# Nanobody variants against a Burkholderiales DUF4325 domain-containing protein

The starting design was a 113-residue nanobody that sat against helices and an adjoining loop of a DUF4325 domain-containing protein from Burkholderiales, using all three CDRs and part of its framework.

Target sequence: MVNIHIKDLVPSASSYADGEVIFKLISEKVAAGEDVVVSFKEIPATPSAFINSAFVRLLEVTSIQNIQQHLKIVDSTKFINDLIKSRLLFASTRH

Starting design: QVQLQESGGGLVQPGGSLRLSCAASGTFSSIELLGWYRQAPGKERELVASIVRDSTTTYAESVEGRFTISRDNVKNTLYLQMNSLKPEDTAMYYCRDPVRGSWGQGTQVTVSS

Here is the predicted structure of the unmutated complex.
């Protein structure tokens, strides 16, 4: 199990580039079935660009089922949780 | 387990430059993400810059355009090139693997006239 704190890895969790750091760190681990915990501690808001590059992009390398089973988001606001959930669901259902 | 050791700090005038080094005790290439952090007196530690493998970098807004993070997997060393230094850059600087690493002793950077 791997525990990461976004604020320790990127300055603001605000851009596609910030999310790309997170993606590169977690993507192979989640795809291989390793449990990854990602904490939004001290991050009150984040735009969809960050969510898309960090988490939605995981669908390029693994299944939604594997993401749901092995990626855990903690210390996040309800808004952030809803944003992640809606963006993942939307992306998993398109052509 | 790879240990990281900071060096290269010192006293420098405003506008000056320093290059910090972070040497690994073993093979560096298995460490996916490395960061430079700093802690000024009375402040919490803050992320200054990070690099994933040797390609994707991010910077705190306060240092962007002035600092450059890089890594050399042959020498097993992480660098922070600091240009146009300001008094507010005065801090103890640390390198770290934020996933698995512990904090080292750091290297002091002091920017004063």
């Amino acid at each position: 199990m791997v525990n990461i704190h976004i604020k320790d890895l990127v300055p603001s969790a605000s851009s596609y580039a910030d999310g790309e750091v997170i993606f590169k760190l977690i993507s192979e681990k989640v795809a291989a079935g390793e449990d990854v915990v990602v904490s939004f501690k001290e991050i009150p808001a984040t735009p969809s660009a960050f969510i898309n590059s960090a988490f939605v992009r995981l669908l390029e390398v693994t299944s939604i089922q594997n993401i749901q089973q092995h990626l855990k988001i903690v210390d996040s606001t309800k808004f952030i949780n809803d944003l992640i959930k809606s963006r993942l669901l939307f992306a998993s259902t398109r052509h | 387990q790879v240990q990281l050791q900071e060096s290269g700090g010192g006293l420098v005038q405003p506008g000056g430059s320093l290059r910090l080094s972070c040497a690994a005790s073993g093979t560096f290439s298995s460490i996916e993400l490395l960061g430079w952090y700093r802690q000024a007196p009375g402040k919490e530690r803050e992320l200054v810059a990070s690099i994933v493998r040797d390609s994707t970098t991010t910077y705190a807004e306060s240092v962007e355009g002035r600092f450059t993070i890089s890594r050399d997997n042959v020498k097993n060393t992480l660098y922070l090139q600091m240009n146009s230094l300001k008094p507010e850059d005065t801090a103890m600087y640390y390198c770290r693997d934020p996933v698995r690493g512990s904090w080292g002793q750091g290297t002091q950077v002091t920017v004063s006239s």

Numbering is sequential along each chain and follows no antibody scheme. Binder Leu33, Leu47 and Pro98 gathered around target Leu9, CDR2 lay against target Val21 and Lys24, and binder Glu32 paired with target Lys29. All structures were predicted, and every binding outcome was computed from them rather than measured. Each step was compared with the parent, the best design up to that point.

Step 1. The Thr58Ile variant, modelled in complex with the target, was seemingly a weaker binder. Thr58 in CDR2 had rested against target Pro11 and Val21, whereas the variant could not be placed reliably. A larger, purely hydrophobic branched side chain may have fitted poorly there.

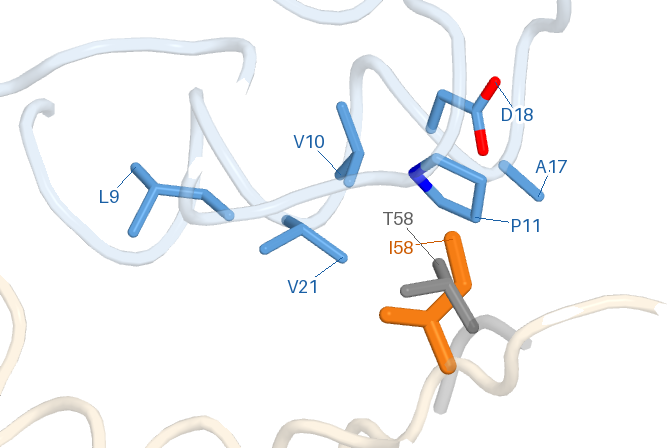
Thr58Ile near target Pro11, Asp18 and Val21, with the old side chain gray, the new one orange and target residues blue. Here and below, any dashes link polar atoms that lie close in one sampled model; the text counts only contacts that most of the models share.

Step 2. Tyr59Leu was predicted to leave the nanobody about as able to bind. Both side chains at this CDR2 position only grazed target Pro11, suggesting that the aromatic ring added little.

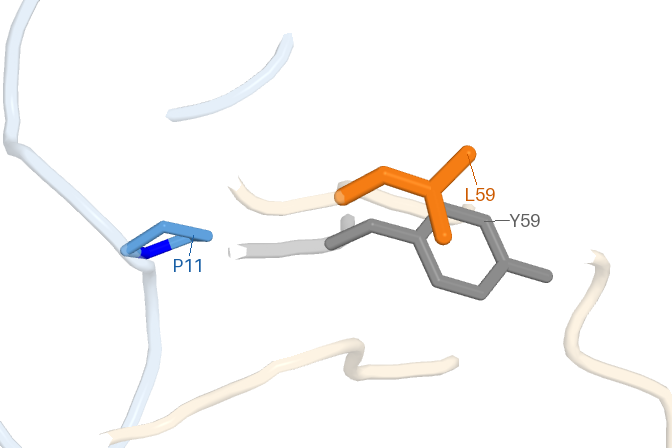
Tyr59Leu beside target Pro11.

Step 3. The read on Arg100Lys was probably no real difference in predicted affinity. This CDR3 mutation kept the positive charge, and neither residue made lasting contact with the target.

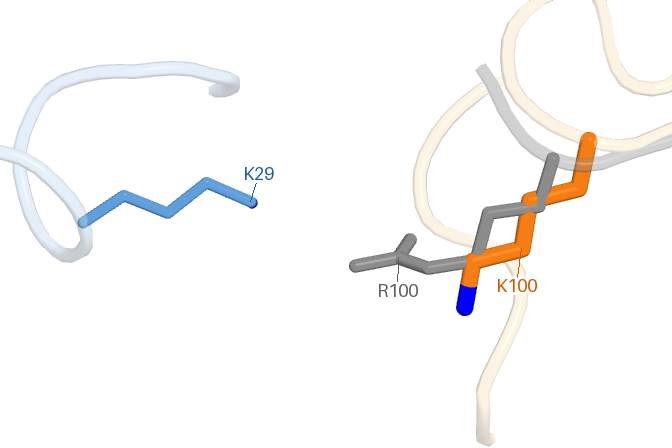
Arg100Lys with target Lys29.

Step 4. Modelled with the target, Leu33Gln/Arg96Thr appeared to be a much weaker binder. Leu33 in CDR1 had packed against target Leu9, and Arg96 in CDR3 had brushed target Asp8. No dependable pose remained. Polar glutamine beside a leucine was a plausible cause, but the two mutations were not separated.

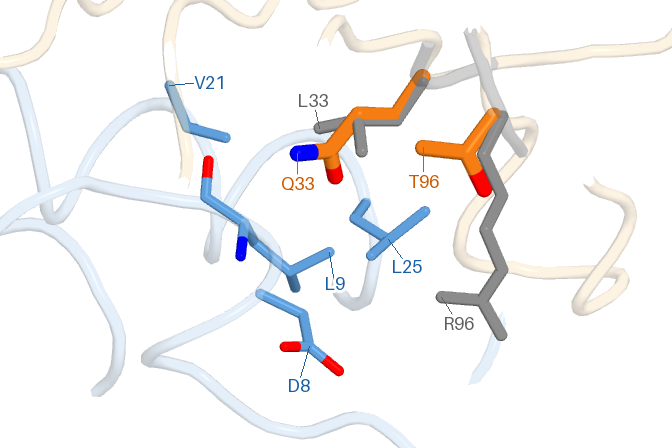
Leu33Gln/Arg96Thr laid onto the parent's pose, with target Asp8, Leu9, Val21 and Leu25.

Step 5. Arg53Gln was expected to leave binding essentially unchanged. Arg53 in CDR2 had formed a salt bridge with target Glu28 and a hydrogen bond to the backbone of target Lys24. Glutamine kept neither, so both seemed dispensable.

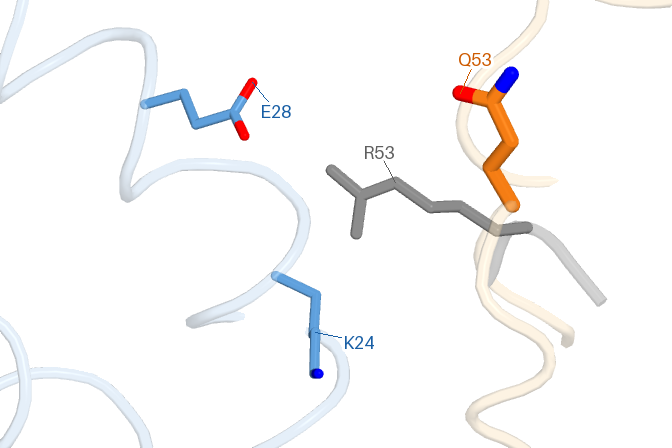
Arg53Gln with target Lys24 and Glu28.

Step 6. For Val52Glu/Tyr59Phe, the prediction was a probable loss in affinity. In CDR2, Val52 had contacted target Val21 and Lys24, while Tyr59 had skimmed target Pro11. The variant's placement was uncertain. Burying a carboxylate against the target valine may have been costly, though neither mutation was tested alone.

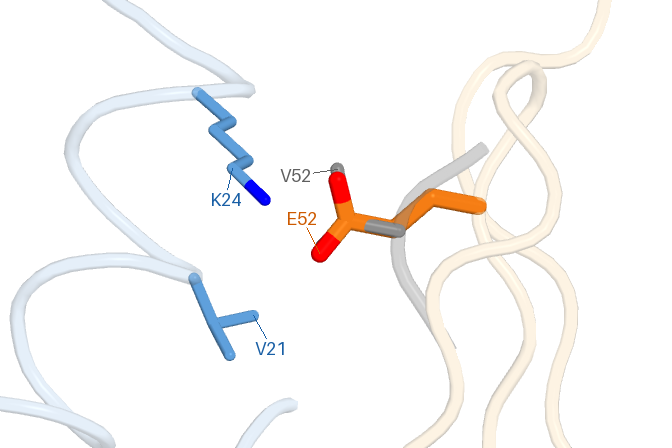
Val52Glu with target Val21 and Lys24.

Step 7. The Val99Ile variant was seemingly a stronger binder in the model, and it became the parent. Either residue at this CDR3 position only just reached target Ile4, and binder Thr56 lost its hydrogen bond to target Lys24. The contacts did not explain the gain.

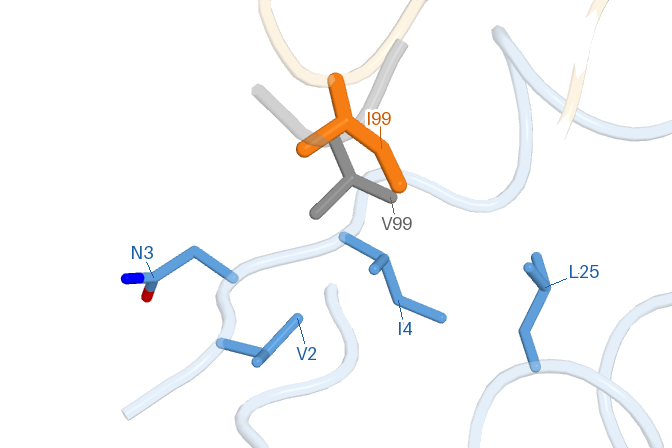
Val99Ile with target Val2, Asn3, Ile4 and Leu25.

Step 8. Glu32Leu/Ser50Leu was predicted to leave the nanobody far less able to bind. Glu32 in CDR1 had formed a salt bridge with target Lys29, and Ser50 in CDR2 had hydrogen-bonded to the backbone of target Leu9. Leucine side chains can do neither, and no convincing complex emerged. Either mutation could have been responsible.

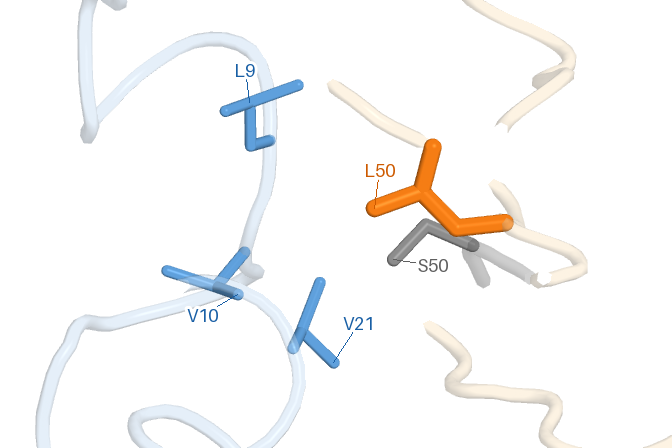
Ser50Leu with target Leu9, Val10 and Val21.

Step 9. Thr56Val/Thr58Ala probably made no real difference to computed affinity. In CDR2, Val56 preserved the packing against target Glu20, Val21 and Lys24, while Ala58 gave up close packing and a hydrogen bond to target Asp18. Binder Arg53 settled against target Lys24, adding contact but bringing like charges together. Neither threonine hydroxyl seemed essential.

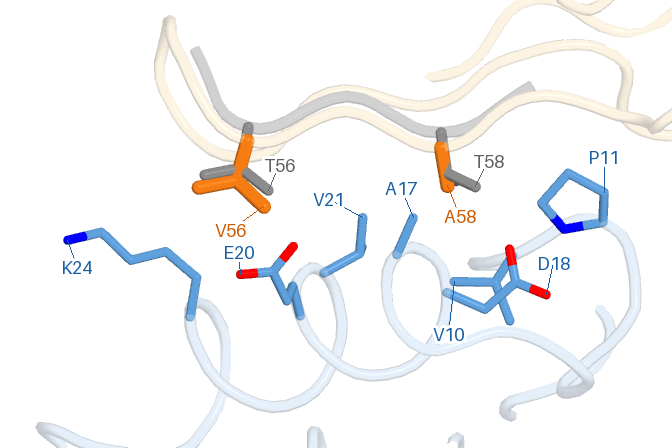
Thr56Val/Thr58Ala with target Pro11, Asp18, Glu20, Val21 and Lys24.

Step 10. The modelled Pro98Met/Ile99Ser variant looked a much weaker binder. In the parent's CDR3, Pro98 had lain against target Leu9 and Ile99 had grazed target Ile4. The variant found no reliable pose. Losing proline's rigidity, isoleucine's hydrophobic bulk or both may have unsettled the loop.

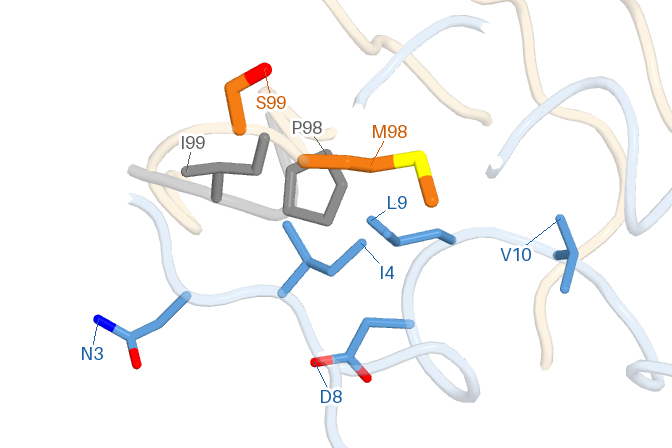
Pro98Met/Ile99Ser laid onto the parent's pose, with target Ile4, Asp8 and Leu9.

Step 11. Val52Trp was expected to leave the nanobody far less able to bind. Binder Val52 had nestled against target Val21, Lys24 and Leu25, and with tryptophan the complex was poorly defined. The indole ring was probably too large for the space beside this helix.

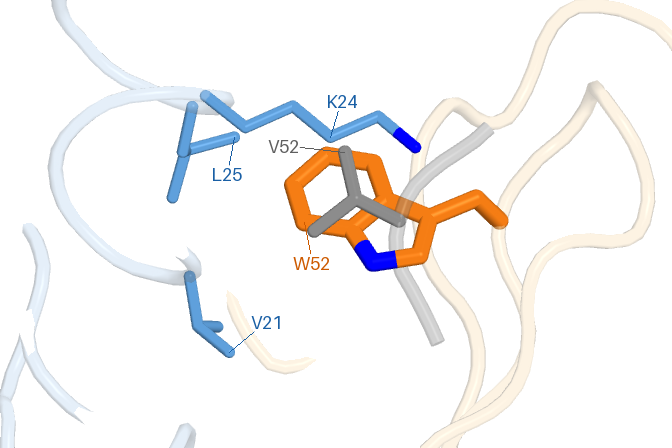
Val52Trp with target Val21, Lys24 and Leu25.

Step 12. The read on Val52Thr/Pro98Ile was probably a large loss in predicted affinity. The pair altered both the CDR2 contact with target Val21, Lys24 and Leu25 and the CDR3 contact with target Leu9, leaving no trustworthy pose. Threonine is close to valine in shape, so replacing proline was perhaps the greater disturbance.

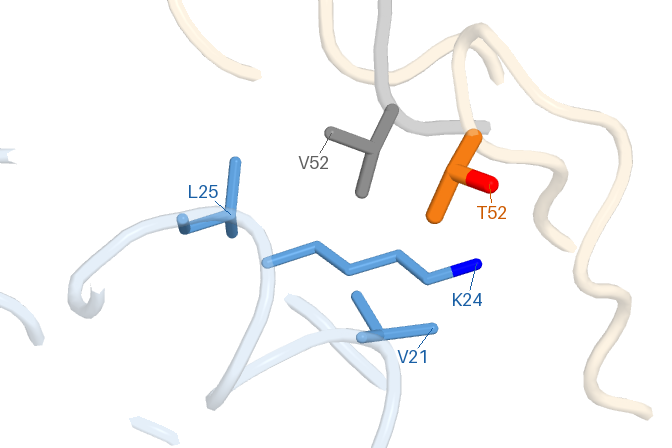
Val52Thr with target Val21, Lys24 and Leu25.

Step 13. Val52Thr/Tyr59Leu, modelled in complex, was seemingly a much stronger binder and became the parent. Binder Thr52 retained only the contact with target Val21, and binder Leu59 still skimmed target Pro11. Binder Arg53 lost its salt bridge to target Glu28, and binder Thr56 drew away from target Val21 and Lys24. These losses did not account for the improvement. Tyr59Leu had been neutral in an earlier parent, which pointed to Thr52 or to the combination.

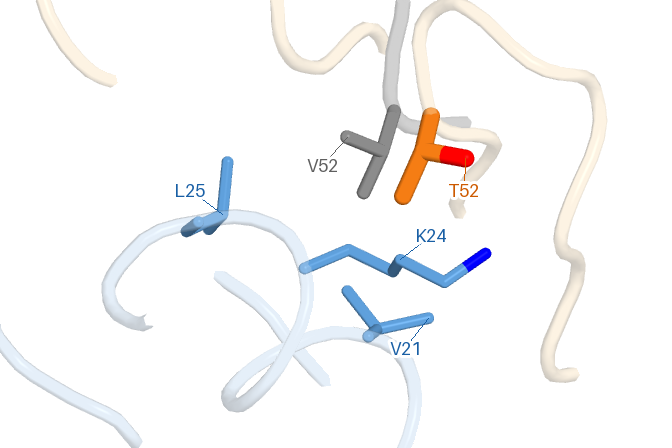
Val52Thr beside target Val21, Lys24 and Leu25.

Step 14. Glu32Lys was predicted to leave the nanobody far less able to bind. It replaced CDR1's salt-bridge partner for target Lys29 with another positive charge, and the variant could not be positioned with confidence. Repulsion was the likely reason.

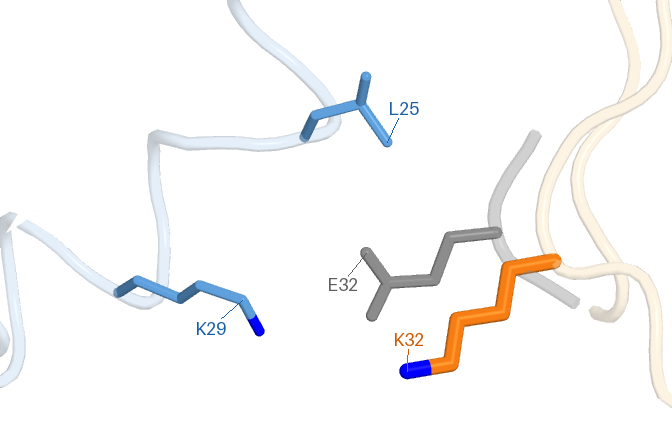
Glu32Lys with target Leu25 and Lys29.

Step 15. For Thr56Asn/Pro98Phe, the computed result was a probable large loss in affinity. Binder Thr56 had touched target Glu20 and hydrogen-bonded to target Lys24, while binder Pro98 had met target Leu9. No clear binding mode survived. A rigid aromatic ring may have crowded that leucine, although the asparagine could also have contributed.

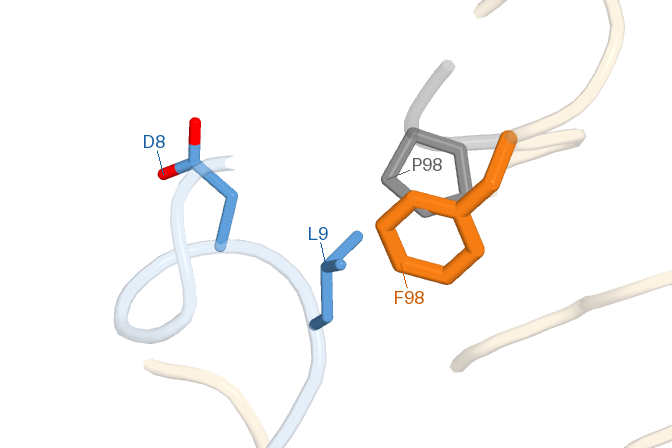
Pro98Phe laid onto the parent's pose, with target Asp8 and Leu9.

Step 16. The modelled Leu33Val/Thr58Lys variant was seemingly no different as a binder. In CDR1, the shorter Val33 kept target Leu9 but no longer reached target Val21 or Leu25. In CDR2, Lys58 replaced the hydrogen bond to target Asp18 with a salt bridge. Among other shifts, binder Glu32 traded its salt bridge for packing against target Lys24 and Leu25. Gains and losses may have cancelled, and the parent was retained.

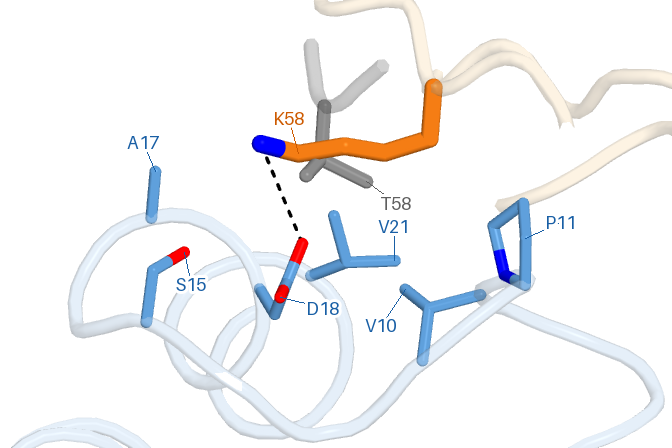
Thr58Lys with target Pro11, Ala17, Asp18 and Val21.

Step 17. Thr57Ala/Pro98Met was predicted to leave the nanobody better able to bind, and it became the parent. Met98 in CDR3 packed against target Leu9 as proline had, and position 57 in CDR2 stayed at the fringe of target Ala17 and Val21. Binder Asp54 and Thr56 gained packing against target Lys24, the latter also against target Val21. Framework Tyr37 lost its hydrogen bond to the backbone of target Asp8, and framework Leu47 left target Leu9. Closer seating of CDR2 may have helped, but neither mutation could be credited alone. The contrast with step 10 suggested that Ile99Ser or the different parent had mattered there.

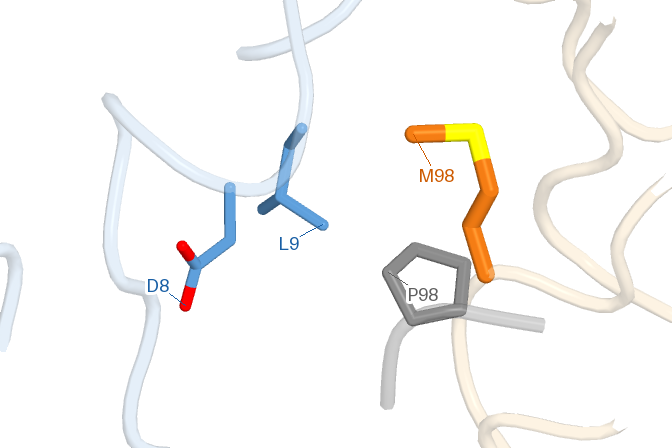
Pro98Met with target Asp8 and Leu9.

Step 18. The read on Asp54Gly was probably a large loss in predicted affinity. Asp54 in CDR2 had both packed against target Lys24 and formed a salt bridge with it, and the variant had no settled pose. Glycine removed that side chain and may also have loosened the loop.

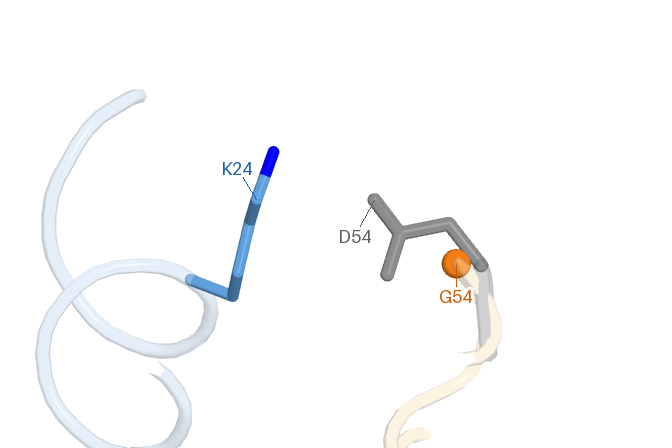
Asp54Gly laid onto the parent's pose, with target Lys24.

The best design overall came from step 17 and carried Val52Thr/Thr57Ala/Tyr59Leu/Pro98Met/Val99Ile. It was predicted to bind far better than the starting design, with a confidently modelled interface.

Final design: QVQLQESGGGLVQPGGSLRLSCAASGTFSSIELLGWYRQAPGKERELVASITRDSTATLAESVEGRFTISRDNVKNTLYLQMNSLKPEDTAMYYCRDMIRGSWGQGTQVTVSS

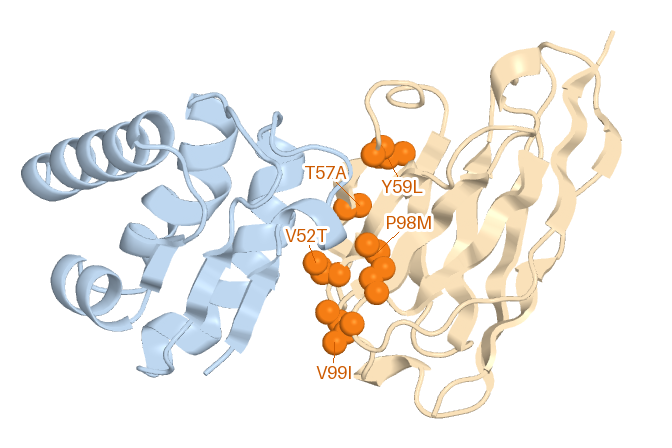
The whole final complex, with the target pale blue, the binder pale orange and side chains that differ from the start as orange spheres.

Overall, the predictions favored hydrophobic cover for target Leu9 from binder positions 33 and 98. Leucine or valine served at 33 and proline or methionine at 98, with isoleucine preferred to valine at neighboring 99. They also favored compact side chains in CDR2: Ser50 at the backbone of target Leu9, and Thr52, accompanied by Leu59, against target Val21. Acidic binder residues at 32 and 54 suited target Lys29 and Lys24, respectively. Binder Thr56 and Thr58 contacted the helix broadly but tolerated some substitutions, while framework Leu47 and Ala60 covered target Pro11.

The predictions disfavored a positive charge at binder position 32, a bulky ring at 52, glycine at 54 and isoleucine at 58. On weaker evidence, from paired mutations only, they also argued against Leu33Gln, Glu32Leu/Ser50Leu, Val52Glu, Ile99Ser, and isoleucine or phenylalanine at binder position 98.